User: The target is the bacterial growth inhibitor PemK.

Target sequence: MRRGDIILCALQGDYGKPRPAVVVQTDIVNETHESITLCPLTTHLIDASLFRISILPGKQSGLKQTSQVMVDKITSQKRVKLREKIGELTIDQLKKINAALRFWQDLN

Starting binder: QKEPKGEDGYTDTEARAIHREIERQTRNYREAKRAREEAGEPESEDDKEEREAFEGFAKVAKRFLERYARHLARKAAAQ

Predicted structure:
């Protein structure tokens, strides 16, 4: 499991239906830490490019529809509750996630 | 060649791009909201989620713009 992976997981008891999420936790601890920090994806698209990052469907992302990474809904989940990896972000997409985290969380 | 970063950790290029995006997003949201209100339409569940996201964004953007204005004022005073 690496930072930038898109993984299915059940978040917040939404009738048990898995939702895609992006791993945003450092690779240093992704194999050993009990919880994983994630940003969920949604198919409800809004015009908010500074903190909602659009990802196209395709083989690389594993998505069936255009989705947005919700940086404003960053959360954590127990590693054992993560399901399969379906895809991954490009390097450029991950840079956009990093910039969005920096903006939303007021990081310097 | 690397551009210097301001006190908030953004280069001038980065800060200008963020400022432009704040203006664009704010304008687009307000236009859509006004159009719905003028049509007499109630908020859908999707509209409520978008409003909540915009309300959070507006607070974060205000903080960014206050720092950016101070940065520009300090640059002008140093010349």
């Amino acid at each position: 499991m690496r930072r930038g992976d898109i993984i299915l997981c059940a978040l917040q008891g939404d009738y048990g239906k898995p939702r895609p999420a992006v791993v945003v936790q450092t690779d240093i601890v992704n194999e050993t830490h009990e919880s994983i920090t994630l940003c969920p994806l949604t198919t409800h698209l809004i015009d908010a490019s500074l903190f909602r990052i659009s990802i196209l469907p395709g083989k690389q992302s594993g998505l069936k529809q255009t989705s947005q990474v919700m940086v404003d809904k960053i959360t954590s989940q127990k590693r054992v509750k993560l399901r399969e990896k379906i895809g991954e972000l490009t390097i450029d997409q991950l840079k956009k996630i990093n910039a969005a985290l920096r903006f939303w969380q007021d990081l310097n | 060649q690397k551009e210097p970063k301001g006190e908030d950790g953004y280069t001038d290029t980065e800060a200008r791009a963020i400022h432009r995006e704040i203006e664009r997003q704010t304008r687009n949201y307000r236009e859509a909201k006004r159009a719905r209100e003028e049509a007499g339409e109630p908020e859908s569940e999707d509209d409520k989620e978008e409003r909540e996201a915009f309300e959070g964004f507006a607070k974060v953007a205000k903080r960014f713009l206050e720092r950016y204005a101070r940065h520009l004022a300090r640059k002008a005073a140093a010349q």

All structures and outcomes here come from computation, not from experiment.

Is a binder with I18K, E21Y and A53L likely to gain or lose affinity?

Advisor: Likely to lose a great deal. No reliable bound structure emerges, so only the old contacts offer clues. Binder I18, in helix 1, rests on target L50 and F103, where a lysine would put charge against hydrophobic side chains. E21 hydrogen-bonds to target S49, and A53, in helix 2, sits against target F51. Any of the replacements could be responsible.

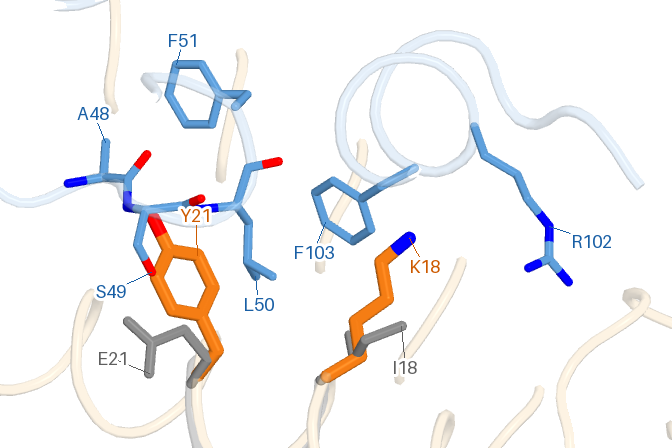
E21Y and I18K laid onto the starting pose near target S49, L50 and F103, with old side chains gray, new ones orange and target residues blue. The close-ups each come from a single predicted structure, whose polar contacts are dashed; some don't hold up in repeat predictions, and the text doesn't count them.

User: Where does D8N, A32K and E49D land relative to the starting design?

Advisor: Above it in predicted binding, so this mutant becomes the baseline. Binder E49, in helix 2, only grazes target H44, whereas D49 forms salt bridges with target R52 and K73. That charge pairing is the likeliest source of the gain, though it is not tested alone. Position 8 stays peripheral, and 32 has no stable target contact.

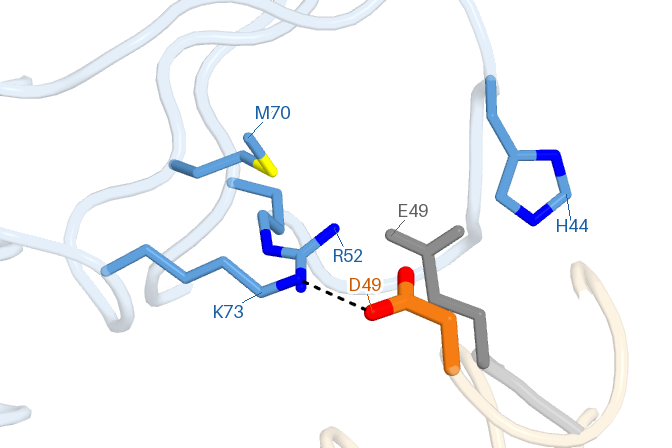
E49D with target H44, R52 and K73.

User: Rate G9L, E50I and F57D: helps, hurts or neutral?

Advisor: Predicted to hurt badly, with no dependable pose. In the baseline, binder F57 lies against target F51 and F103, a hydrophobic surface that should suit aspartate poorly. The mutations could also disturb the backbone hydrogen bond from loop residue G9 to target R102, and E50's packing on target I46.

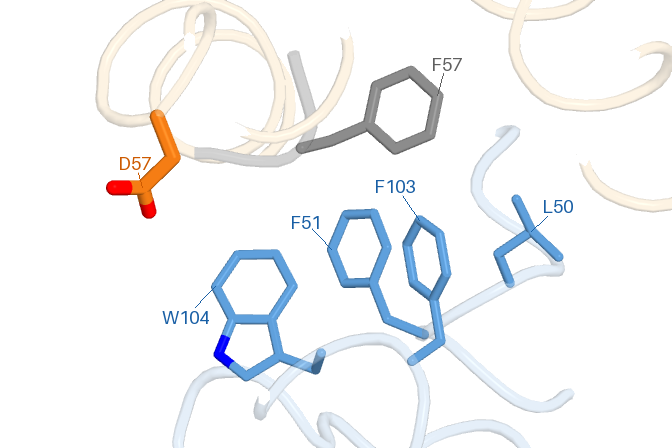
F57D laid onto the baseline pose, near target L50, F51, F103 and W104.

User: Does the binder bind better with Y10S, R24K and D46F?

Advisor: No, the prediction is worse. Binder S10 gives up the tyrosine's packing on target R102, and G9's hydrogen bond there goes too. K24 keeps the positive charge but not the arginine's salt bridge to target D47. F46 still leans on target H44, without the backbone hydrogen bond. New packing elsewhere apparently cannot compensate.

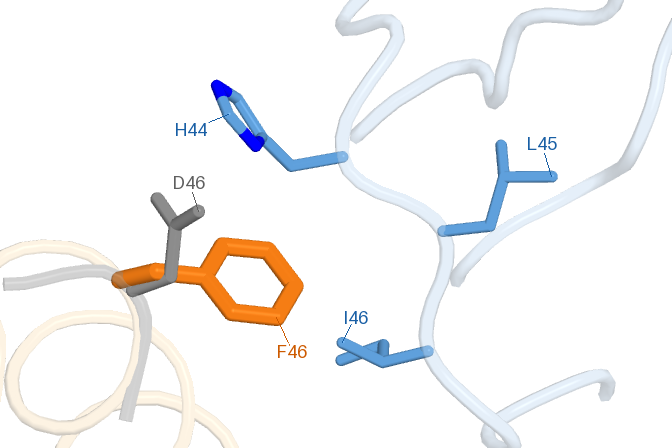
D46F beside target H44, L45 and I46.

User: Estimate whether I18L, D46R, E50Q and R63T improve, impair or maintain binding.

Advisor: They likely impair it severely. Binder L18 keeps isoleucine's partners, and position 63 remains marginal. R46 trades target H44 for a hydrogen bond to the L45 backbone, while Q50 shifts from target I46 to D47. Binder D49 loses its salt bridge to target R52, and Q25 its packing. Removing acids and adding an arginine may suit this basic part of the target poorly.

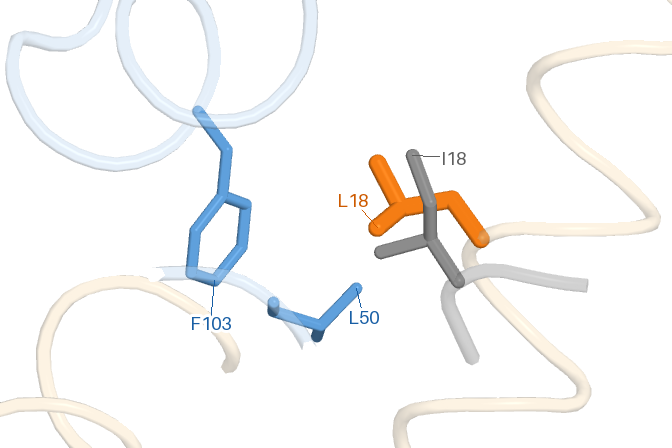
I18L against target L50 and F103.

User: If Q25I, K48R and R74A were made, would binding suffer?

Advisor: No, it is expected to hold steady, and the baseline stays. Binder Q25, in helix 1, packs against target D47 and A48, while I25 meets A48 and L50. The more hydrophobic pairing looks reasonable but brings no clear gain here. Binder positions 48 and 74 have no lasting target contact.

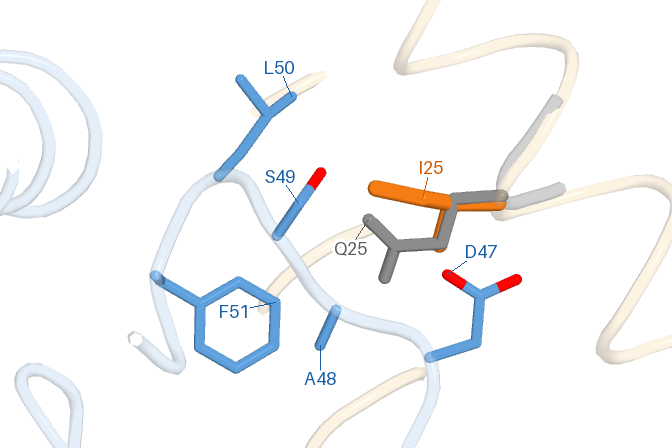
Q25I near target D47, A48 and L50.

User: Is affinity likely to rise or fall with E21Y, R24N, N28R and A61W?

Advisor: Likely to fall sharply, and the complex cannot be modelled with confidence. Binder E21, R24 and N28 line one face of helix 1 and make polar contacts with target S49 and D47. This mutant replaces them all and adds a bulky tryptophan at 61, near target F103, so the cause cannot be singled out.

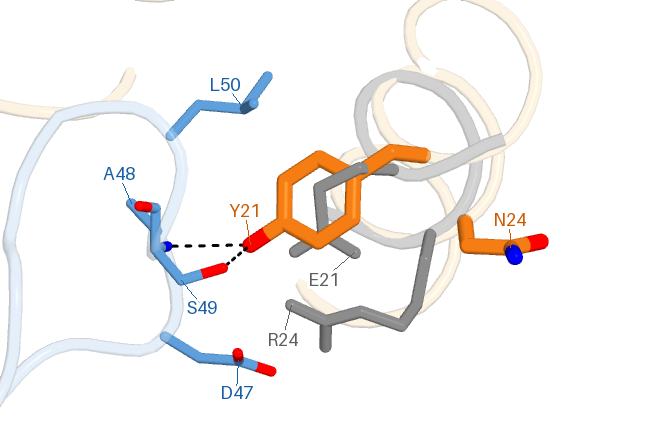
E21Y and R24N near target D47, S49 and L50.

User: Where does E21D, R24N, D49S and F64Y land against the baseline?

Advisor: Far below it, by prediction. Binder D21 still touches target L50 but loses the hydrogen bond to S49, perhaps because it is shorter. Neutral N24 lets go of target D47, and S49 on the binder gives up the salt bridges to target R52 and K73. Y64 packs against target F103, which seems small compensation.

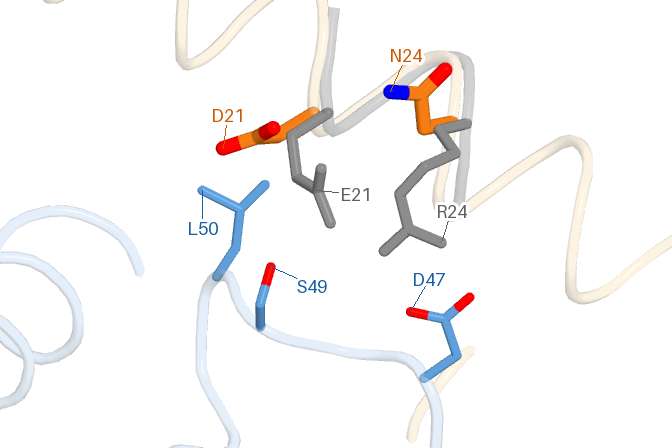
E21D and R24N with target D47, S49 and L50.

User: How would you rate R24K, D46L, D49Y and V60H?

Advisor: They are predicted to hurt greatly. Binder K24 again hardly reaches target D47, while L46 keeps contact with H44. Y49 packs on target H44 and hydrogen-bonds to R52, but cannot pair charges as aspartate does. H60 bonds to the target F103 backbone, yet loses valine's packing on W104. New hydrogen bonds appear not to replace the lost ionic and hydrophobic contacts.

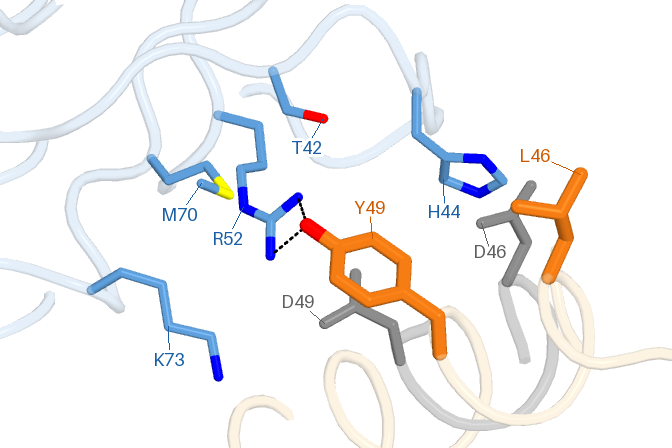
D49Y and D46L near target H44, R52 and K73.

User: Does it bind better with Q25I, N28S, F54M and R67K?

Advisor: Yes, better in the prediction, and this is the new baseline. Binder I25 again meets target A48 and L50. S28 preserves the hydrogen bond to target D47, and K67 the salt bridge to D106. M54 brushes target residues 46 to 48, where phenylalanine had no stable contact. Elsewhere, binder I22 gains packing on target F103, F57 on L50, and R63 pairs with D106. Since Q25I brought no clear gain in its earlier combination, the benefit may lie with the other mutations or with the set together.

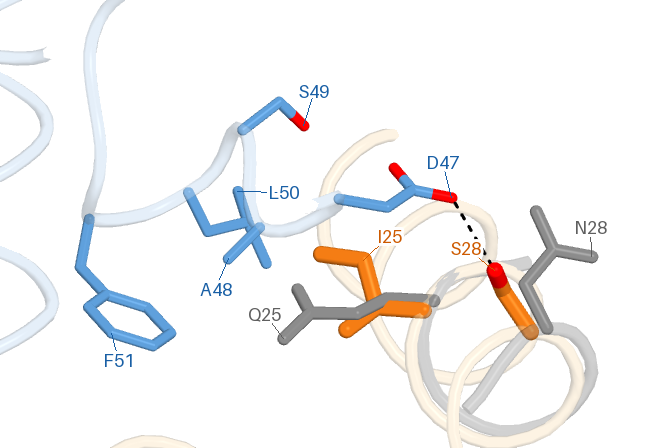
Q25I and N28S near target D47, A48 and L50.

User: What is your estimate for E21L, I22V and A61F?

Advisor: They likely impair binding a great deal. Binder L21 touches target L50 but cannot hydrogen-bond to S49. The smaller V22 loses target F103, and F61 finds no stable partner. The binder's N-terminal loop also leaves target R102, with Y10 moving to N108. Together these suggest a less well seated helix 1.

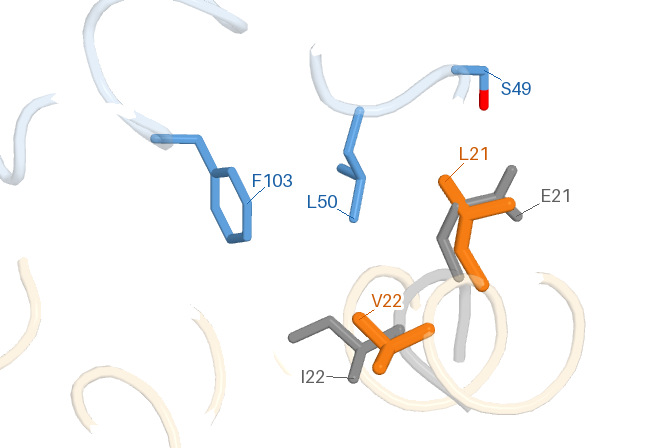
E21L and I22V with target S49, L50 and F103.

User: Would binding suffer with E14Q, R24H, D49Q and E50K?

Advisor: Yes, it is predicted to suffer. Binder H24 replaces the salt bridge to target D47 with a hydrogen bond. Q49 rests on target H44 instead of pairing with R52 and K73, although binder E52 picks up K73. K50 keeps target I46 and bonds to the L45 backbone, and Q14 loses a faint contact with R102. Weaker charge pairing is a plausible cause.

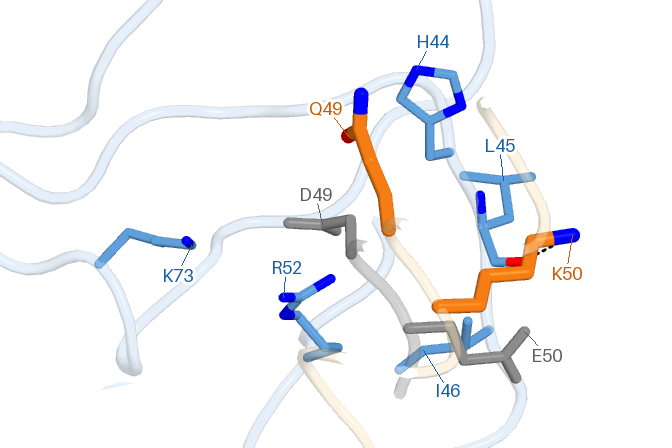
E50K and D49Q near target H44, I46, R52 and K73.

User: Is K2E, E7A and D49E likely to gain or lose affinity?

Advisor: Likely neither, so the baseline is unchanged. Binder loop positions 2 and 7 have little or no target contact. E49 keeps the salt bridges to target R52 and K73 and hydrogen-bonds to H44, though it nears the like-charged D72. Either acid can apparently serve here, so side-chain length alone does not explain the earlier gain with E49D.

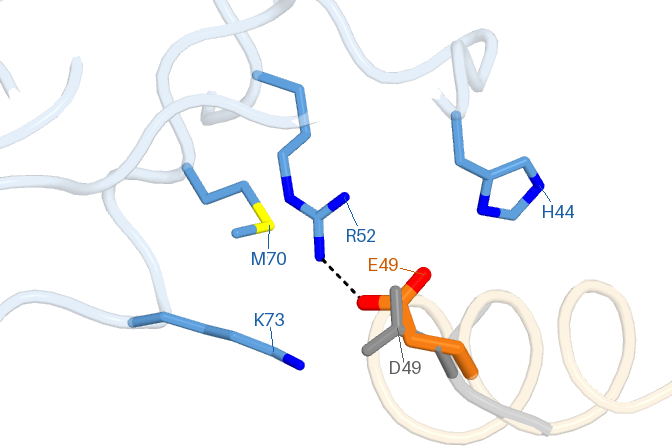
D49E with target H44, R52 and K73.

User: Where does the mutant with E21Q, D46L, E50V and G56A land?

Advisor: Below the baseline in predicted binding. Binder Q21 keeps target L50 but loses the hydrogen bond to S49, which R24 takes up. L46 and V50 retain target H44 and I46, and A56 adds packing on W104. However, binder D49 loses target R52. With packing preserved, the missing negative charges may be what matters.

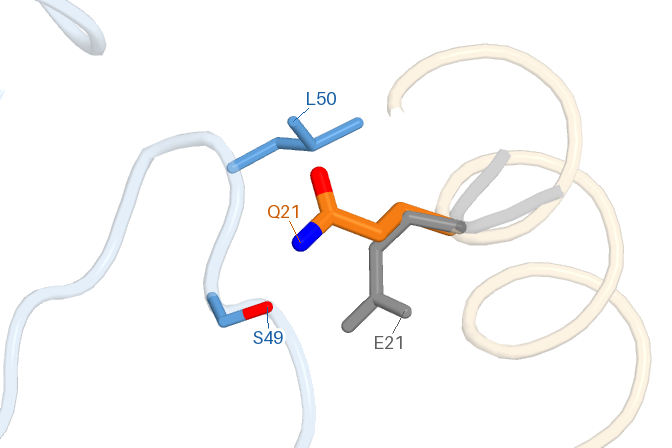
E21Q beside target S49 and L50.

User: Do N8I, D46Y, A53Y and R63S help, hurt or make no difference?

Advisor: They hurt heavily in the prediction. Binder A53 touches only target F51, while Y53 spreads across I46, F51, R52, D72 and K73 and hydrogen-bonds to R52. The ring may crowd this site, as binder D49 loses target K73. S63 drops the salt bridge to target D106, and I22 leaves F103. Y46 stays on target H44, and I8 remains peripheral.

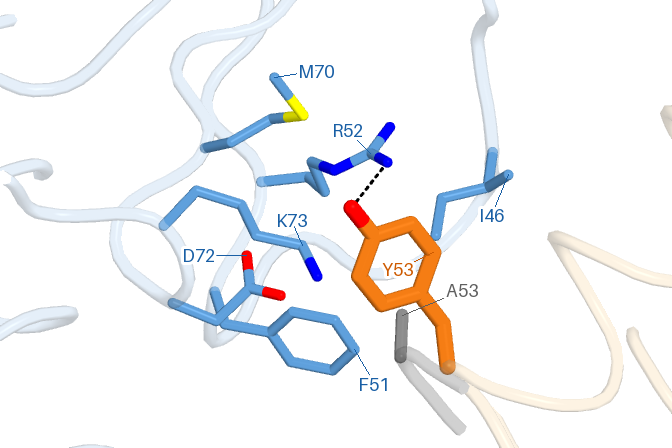
A53Y among target I46, F51, R52, D72 and K73.

User: Is binding better with I18A, E21V and R24E?

Advisor: No, it is computed to be worse. Binder A18 is too small to keep isoleucine's packing on target L50 and F103, and I22 also loses F103. V21 touches target L50 but cannot hydrogen-bond to S49. E24 loses target D47, as expected for an acid facing an acid.

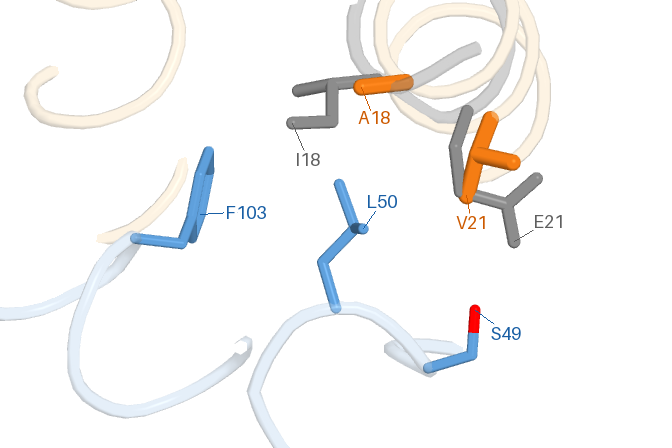
E21V and I18A near target S49, L50 and F103.

User: Which design is best overall, and what does this target want?

Advisor: The best predicted binder carries D8N, Q25I, N28S, A32K, E49D, F54M and R67K, and has a confidently modelled interface.

Final binder: QKEPKGENGYTDTEARAIHREIERITRSYREKKRAREEAGEPESEDDKDEREAMEGFAKVAKRFLEKYARHLARKAAAQ

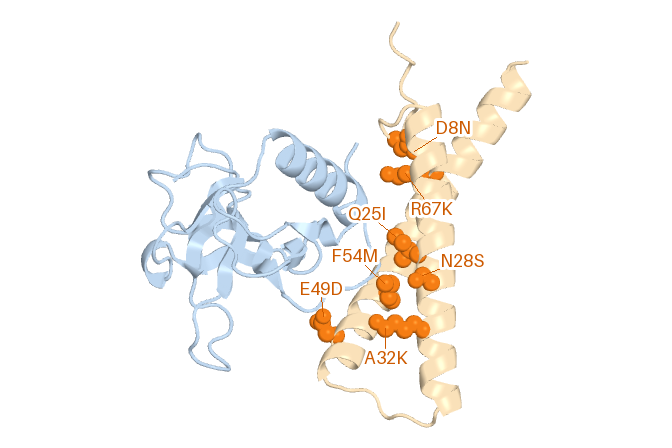
The final complex, with the target pale blue, the binder pale orange and side chains that differ from the start as orange spheres.

Every mutant combines several mutations, so preferences at single positions are inferences. The predictions favor a hydrophobic center, with binder I18, I22, I25, F57, V60 and F64 covering target L50, F51, F103 and W104, and a small A53 against F51.

Around it, they favor matched polar partners: an acid at binder 49 for target R52 and K73, E21 for target S49, R24 and a small hydrogen-bonding residue at 28 for target D47, and basic residues at 63 and 67 for target D106. Binder G9 and Y10 hold target R102, while D46 and E50 rest on target H44 and I46.

They disfavor charge in the hydrophobic center, bulk at 53 or 61, and loss of the acid at 49. Every mutant that replaces binder I18, E21, R24, D46 or E50 is predicted to bind worse, even when the replacement is conservative or adds contacts.